The target is a DUF3237 domain-containing protein from Oscillospiraceae, and the binder is a 63-residue minibinder. The site on the target is made mostly of β-strands, with a few loops alongside. All structures and binding outcomes described here come from computation, and none has been measured.

Target sequence: MTELIVTINVTTYDAYMFDSENSRVVMIPFSGVAEGNYFAGKTIADGIDTQITAGGSFTLSARYMLEGTDRSGEKCRLFIENNGTSLDNCVPKIYTDSKELAFLESARLTADVECVANGVVVRIYMHS

Starting binder sequence: SMTPAQKELAKRASALRQYLETEVPNLVKVSVDYDPDNDTYTFTATDKDGNEYVLTLTRRKKQ

Modelled complex:
């Protein structure tokens, strides 16, 4: 069973990076607008996507906090951490102060990423 | 909403952006600007010495 939880429209504009002897670090600030049946809201500050290449390995970690409303109409926050080894191999984790959405903290989640102009669309799915 | 051609250009732009971000050495910043009127992406890469390198990606349909 796969169910769409939230769609996040992510806007990126600048990426900041440097090279060291054995690594490359890329930091990408972004903003996001979330929509869906379970939650709708937007980032309260820029999220940060950190991409590190070191020793021939690539990792990414995106962390962001959104504020919006749950299905009951109550104001709440989500914190989302998306970690992976490629854009196609990422595992999101969600924390929230919403009682209606508390089940997401222990849910088995995946994320799909679609490239669009000046950003991406992220779709987070729950698997049961 | 994007047309299929706009989606394809966006995919190619995303690949080029990723290459600049991860593979081109000695950069400190990459910026991207999309002009929807001309369906054109402009990338500005800044190196560690402050030089700017500008690339433009647009689709030119052969008639």

The site includes the target's stretch from T12 to D19, its nearby R24, and a strand and loop running from C115 to A117. In the starting model, the binder's first strand pairs with the target through backbone hydrogen bonds, from binder V28, V30 and V32 to target M17, A15 and Y13. The binder's first helix also lies against the site. Each variant below carries one substitution in the binder and is compared with the parent, meaning the best design so far.

With R17K, in the binder's first helix, predicted affinity rises. The arginine donates a hydrogen bond to target T12, whereas the lysine only grazes target T12 and I28. Losing a hydrogen bond does not explain a gain, though the slimmer lysine may be easier to accommodate while keeping the positive charge. This variant becomes the parent.

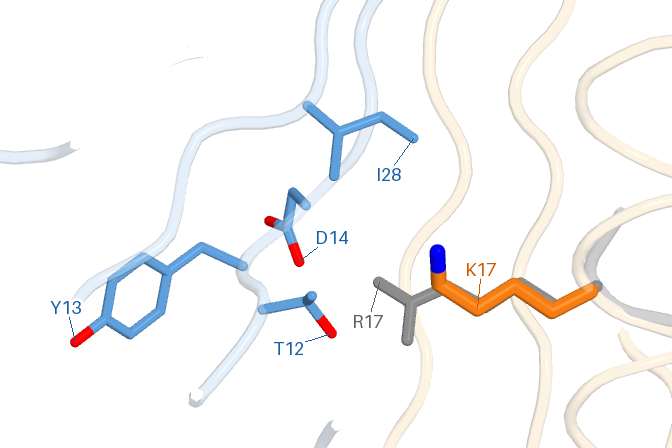
Binder R17K near target T12, Y13, D14 and I28, with the old side chain in gray, the new one in orange and target residues in blue. In every panel, a dashed line is a polar contact in that particular model; some don't hold up in repeat predictions, and the text doesn't count them.

E21F, one turn further along the helix, is predicted to strengthen binding. The glutamate lies against target A15 and M17. Phenylalanine keeps these contacts and the backbone hydrogen bond to target R24, and also reaches target V26 and I28, while binder A10 picks up target C115. The patch around position 21 is nonpolar, so exchanging a carboxylate for a hydrophobic group probably spares the cost of burying a charge. E21F joins R17K in the parent.

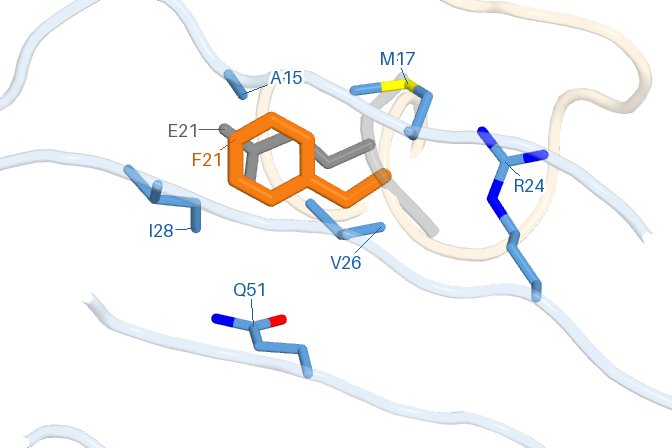
Binder E21F among target A15, M17, R24, V26, I28 and Q51.

Computed binding goes down with L27V, in the loop leading into the binder's first strand. Both leucine and valine rest on target M17, and the valine variant even adds a backbone hydrogen bond to target R24. The shorter, β-branched side chain may fit the methionine less closely. The parent keeps L27.

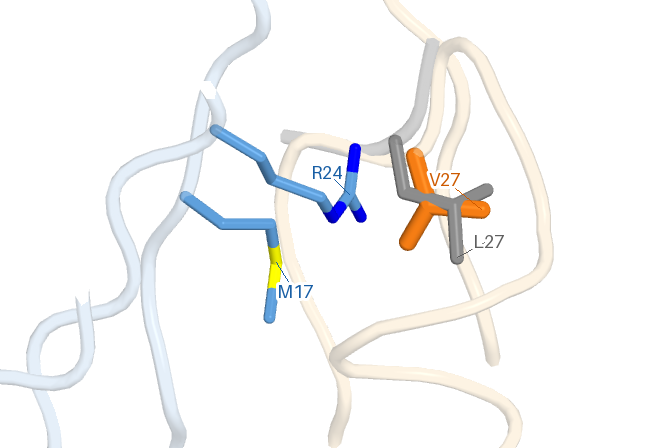
Binder L27V beside target M17 and R24.

V28Q leaves predicted affinity about where it was. This strand residue pairs with target M17 through its backbone, and glutamine makes that hydrogen bond just as valine does. Neither side chain has a steady contact of its own, and the parent stays as it is.

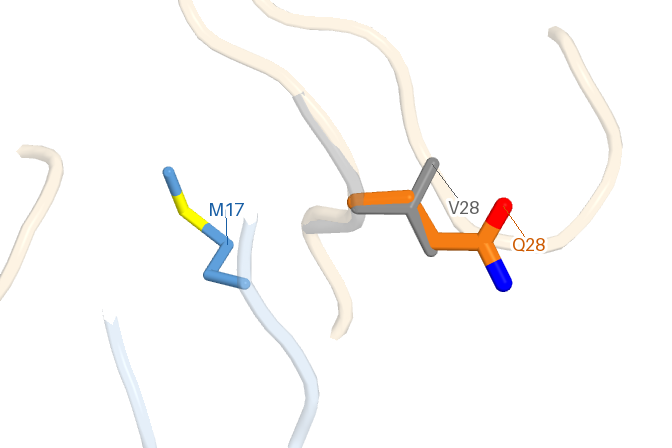
Binder V28Q opposite target M17.

Two residues along the strand, V30Q is predicted to destabilize the complex severely. The backbone hydrogen bond to target A15 survives, but the valine's packing against target M17 disappears. Side chains alternate between the two faces of a strand, and this one evidently has a nonpolar surface to cover, a job for which a polar amide is poorly suited. V30 is retained.

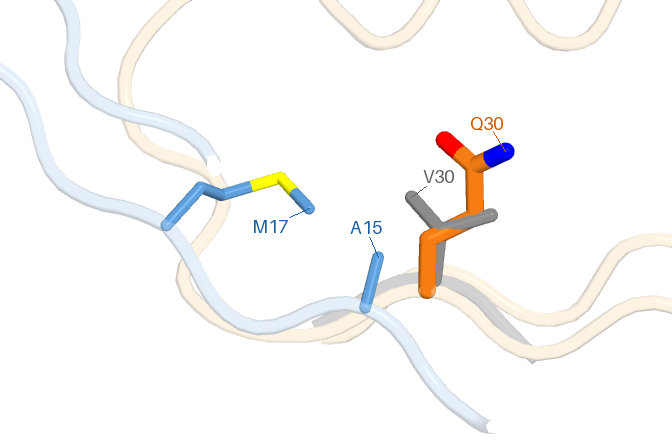
Binder V30Q with target A15 and M17.

L27K makes predicted affinity fall steeply. Lysine still lies against target M17, as leucine does, but it brings a positive charge close to target R24, and the binder shifts on the site. Along the helix, binder K11 replaces K7 in a salt bridge with target E114, and binder A10 trades its contact with target C115 for a backbone hydrogen bond to A117. Repulsion from the arginine is a plausible cause of both the movement and the loss. The substitution is dropped.

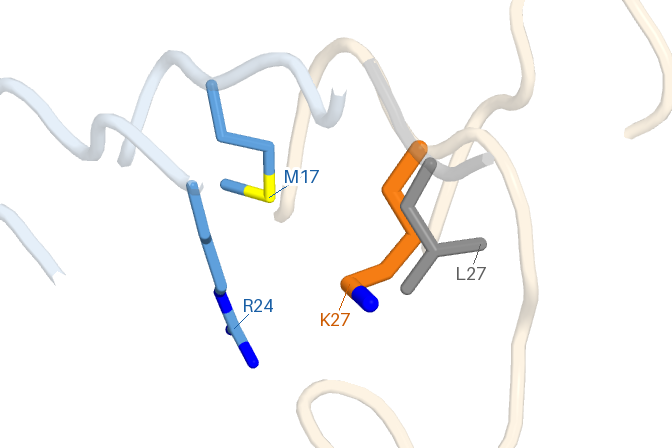
Binder L27K next to target M17 and R24.

V28L has no clear effect on computed binding. The backbone pairing with target M17 persists, and the larger hydrophobic side chain finds no new partner. Extra nonpolar bulk seems to be of little use when it has nothing to cover. The parent keeps its valine.

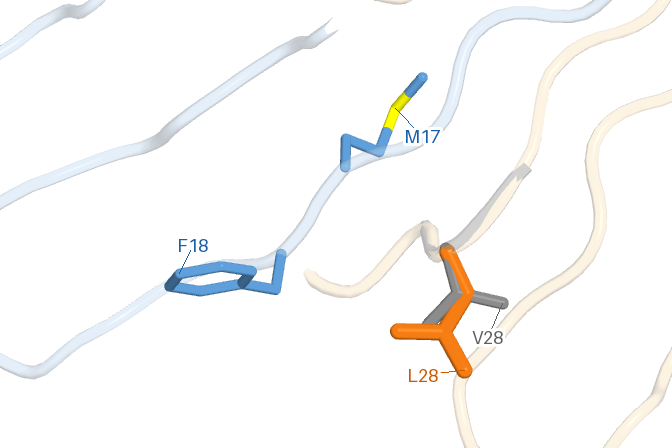
Binder V28L near target M17 and F18.

In the binder's loop, N26F is predicted to weaken binding. Either residue makes a backbone hydrogen bond to target D19, but the ring adds no packing, and binder F21 loses touch with target M17. Asparagine readily adopts backbone angles that are awkward for most residues, so it may help shape this loop. N26 stays.

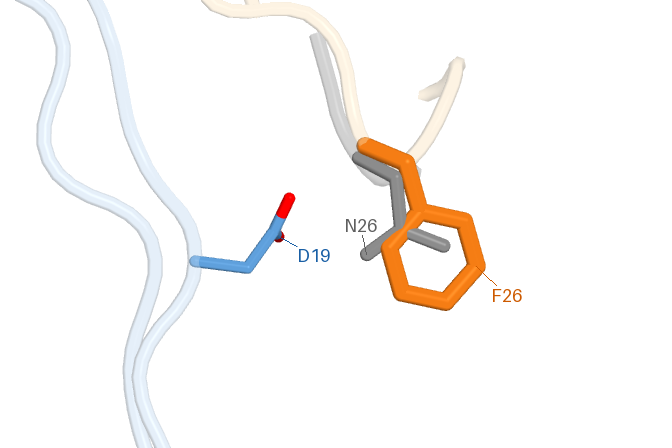
Binder N26F beside target D19.

With V32R, further along the first strand, computed binding goes up. In the current parent, the valine no longer holds any steady contact with the target. Arginine forms hydrogen bonds to the backbone of target T12, A117 and N118, makes another with the T12 side chain, and lies against N118. Its length and several donor groups appear to let it bridge the target's strand and loop. The parent now carries R17K/E21F/V32R.

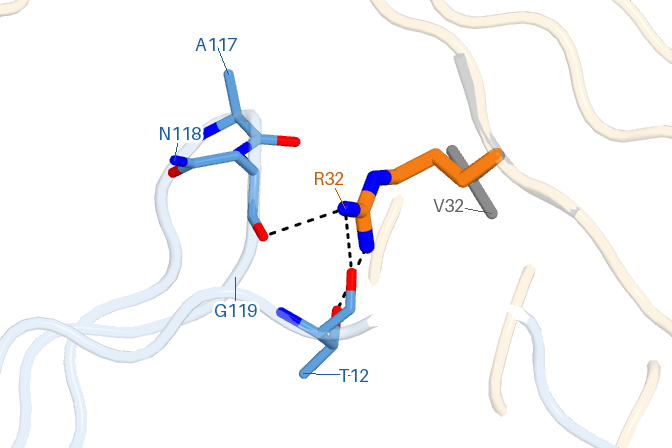
Binder V32R with target T12, A117, N118 and G119.

A10M, in the helix, lowers predicted affinity. Alanine sits against target C115 and V116. Methionine touches both and extends to target A117, but binder M2 loses its contact with target V116. The helix probably approaches too closely here to take a long side chain without some adjustment, so touching more residues need not mean fitting better. The alanine is kept.

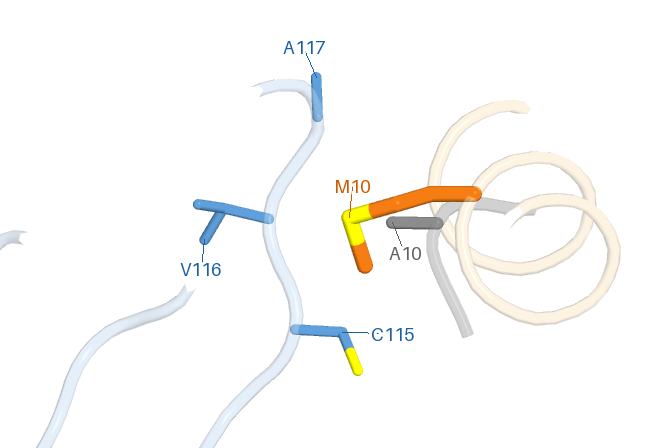
Binder A10M against target C115, V116 and A117.

L27E is predicted to destabilize the complex. A negative charge might seem a natural match for the nearby target R24, yet no salt bridge forms, and the glutamate simply takes over leucine's contact with target M17. With valine, lysine and glutamate all trailing leucine, the position appears to favor both its shape and its nonpolar character. The parent is unchanged.

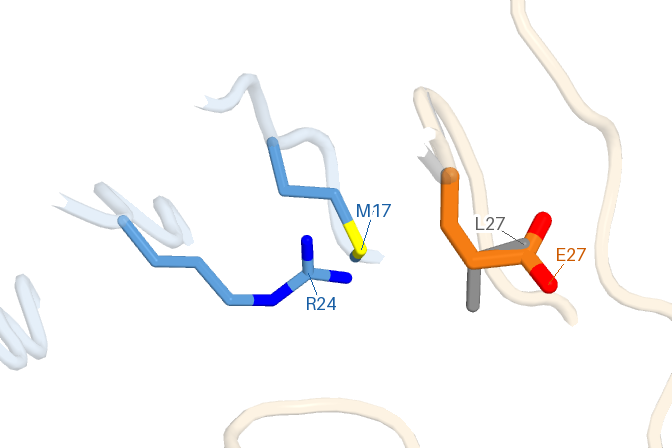
Binder L27E near target M17 and R24.

Predicted affinity falls with Q18S. In the parent, this helix glutamine forms a hydrogen bond with target Q51 and packs against target L87. Serine loses the bond and only brushes L87, and binder T22 comes away from target F58. Although serine is polar too, it seems too short to span the gap, so Q18 remains.

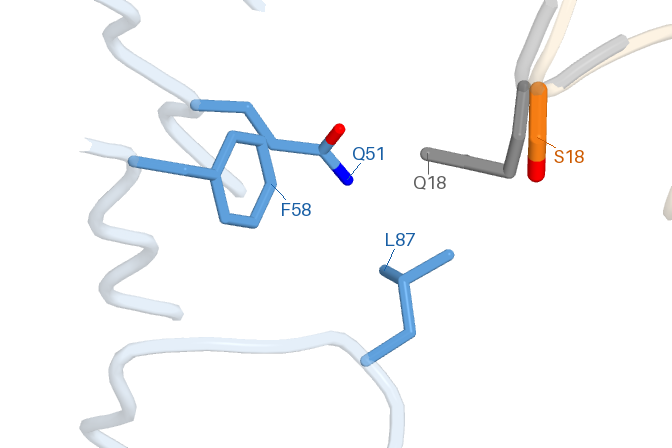
Binder Q18S with target Q51, F58 and L87.

L20V, also in the helix, is predicted to weaken binding greatly. The leucine has only a glancing contact with target R24 and the valine has no steady contact, so the effect is probably indirect. Binder S14 loses target C115 and binder Q18 loses target Q51 and L87, although binder T22 gains a backbone hydrogen bond to target R24. Valine is a poorer helix former than leucine and may alter how the helix is seated. The parent keeps L20.

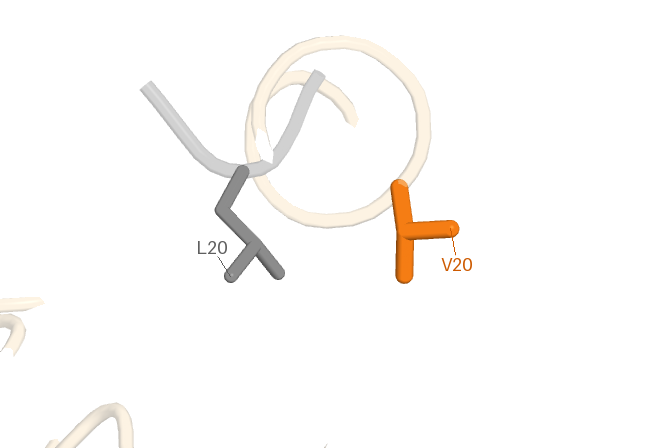
Binder L20V, with the old binder laid onto the new pose and no target residue close enough to be drawn.

Computed binding holds roughly steady with F21M. Methionine covers the same target residues as phenylalanine, A15, M17, V26 and I28, and preserves the backbone hydrogen bond to target R24, though binder T22 loses target F58. A flexible hydrophobic chain can apparently stand in for the ring. With no gain to carry forward, F21 stays.

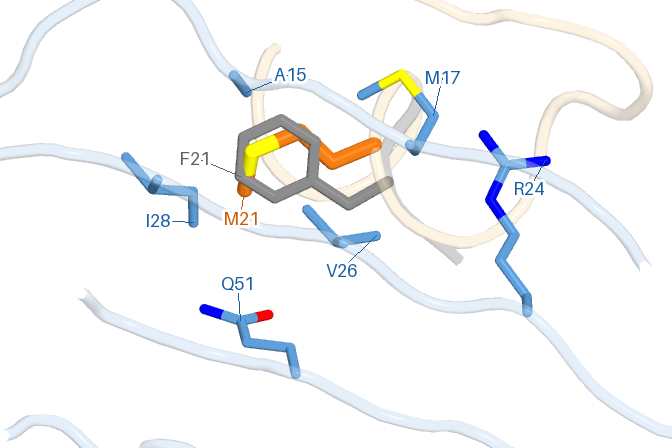
Binder F21M among target A15, M17, R24, V26, I28 and Q51.

R32L sends computed binding down. All of the arginine's hydrogen bonds to target T12, A117 and N118 vanish, and leucine, like the earlier valine, makes no steady contact. This supports the idea that the position benefits from reach and hydrogen-bond donors, which a mid-sized hydrophobic residue cannot supply. The arginine is retained.

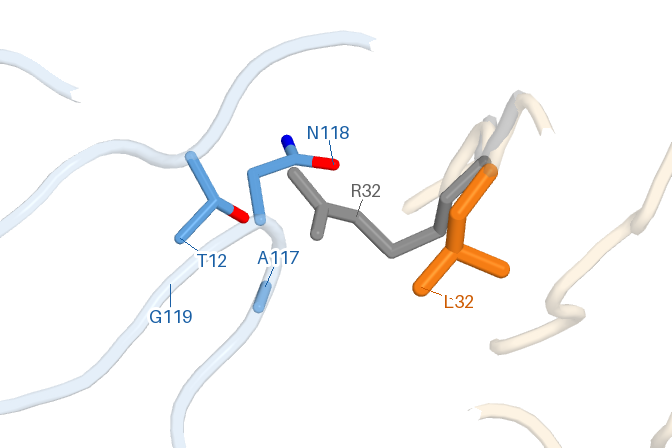
Binder R32L with target T12, A117, N118 and G119.

For Q18V, predicted affinity drops. Valine preserves the packing on target L87 but cannot form glutamine's hydrogen bond to target Q51. Serine and valine both give up that bond and both fare worse, which suggests that it matters, though valine's low helix propensity could also contribute. The parent again keeps Q18.

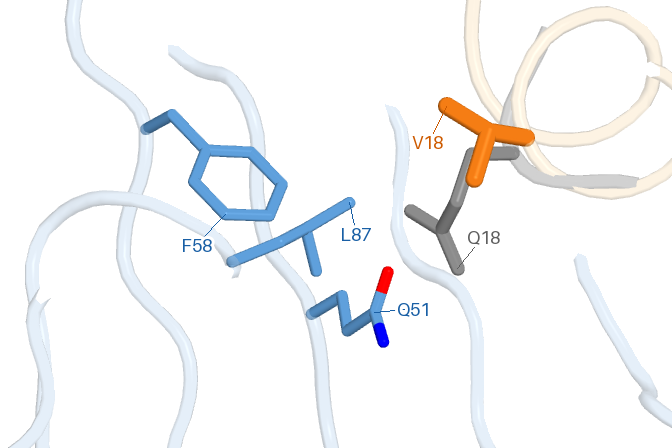
Binder Q18V near target Q51, F58 and L87.

A10D is predicted to destabilize the complex markedly. Aspartate keeps alanine's contact with target V116, loses C115, and gains packing and a hydrogen bond to the backbone at A117. Binder K17 forms new bonds to the backbone of target V116 and G119, but binder M2 leaves target V116, S14 moves from target C115 to V116, and Q18 loses its bond to target Q51. The new hydrogen bonds apparently cannot repay the cost of putting a charge in a snug, nonpolar spot. A10 stays.

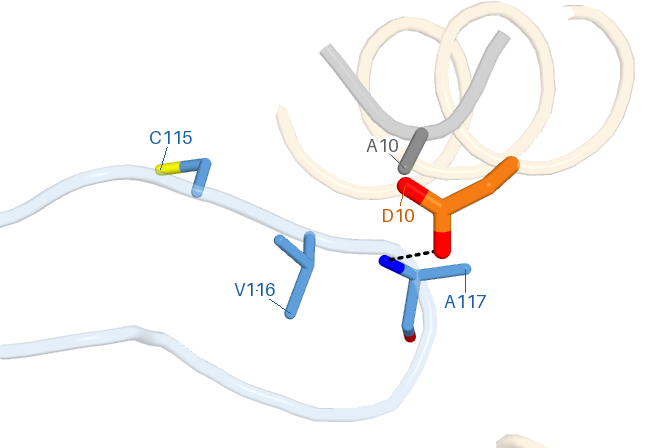
Binder A10D against target C115, V116 and A117.

F21L makes little difference to predicted affinity. Leucine retains the backbone hydrogen bond to target R24, but of the four target residues under the phenylalanine it packs only on V26, and binder T22 loses target F58. Since leucine, methionine and phenylalanine perform alike, the earlier gain over glutamate may owe more to removing the charge than to covering the whole patch. Phenylalanine remains in the parent.

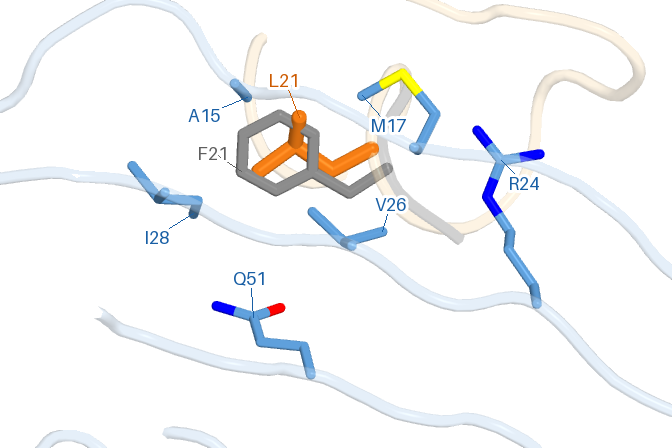
Binder F21L among target A15, M17, R24, V26, I28 and Q51.

V28I leaves computed binding essentially unchanged. Isoleucine makes the same backbone hydrogen bond to target M17 as valine, glutamine and leucine do, consistent with a position that contributes through its main chain. The substitution is not taken up.

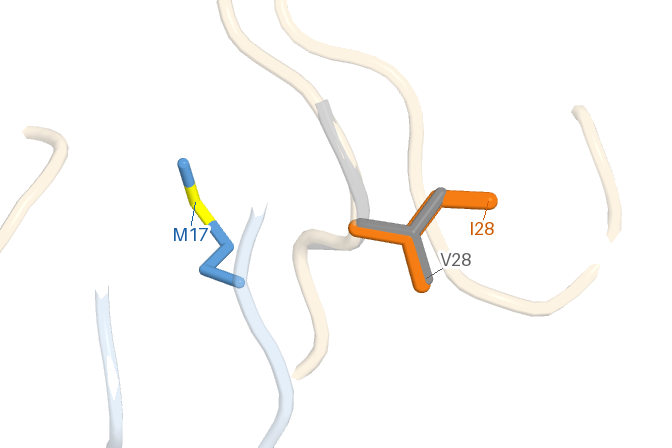
Binder V28I opposite target M17.

The best design overall is R17K/E21F/V32R, which is predicted to bind far more strongly than the starting binder.

Final binder sequence: SMTPAQKELAKRASALKQYLFTEVPNLVKVSRDYDPDNDTYTFTATDKDGNEYVLTLTRRKKQ

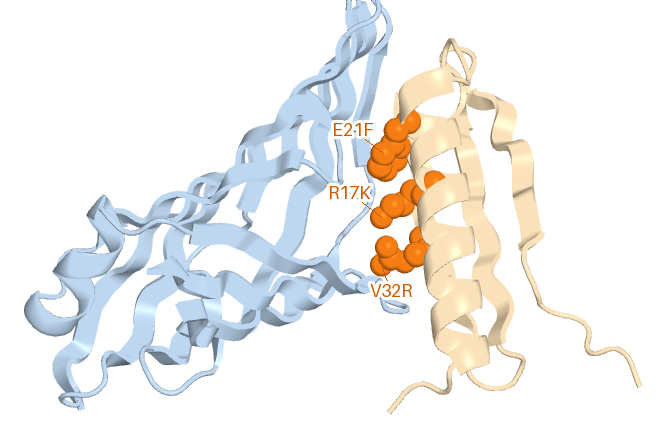
The whole final complex, with the target in pale blue, the binder in pale orange and the side chains that differ from the start as orange spheres.

Against this target, the predictions favor a paired strand with nonpolar packing beside it. Binder positions 28 and 30 make backbone hydrogen bonds to target M17 and A15, while binder K29 and S31 engage target D14 in contacts that no variant tests. Position 28 accepts every side chain tried. Around target M17, the models prefer valine at binder position 30, leucine at 27, and a hydrophobic residue at 21, where phenylalanine, methionine and leucine serve about equally.

Around that center, the predictions favor long polar side chains that reach a partner: arginine at binder position 32 for target T12, A117 and N118, and glutamine at 18 for target Q51. They also favor a small alanine at binder position 10, against target C115 and V116, along with lysine over arginine at 17. Binder L20 and N26 are worth keeping, probably for the shape they give the helix and loop.

The changes to avoid, by these predictions, are bulk or negative charge at binder position 10, a polar residue such as glutamine at 30, valine at 20, shorter side chains at 18 and 32, and either charge at 27, above all a positive one next to target R24.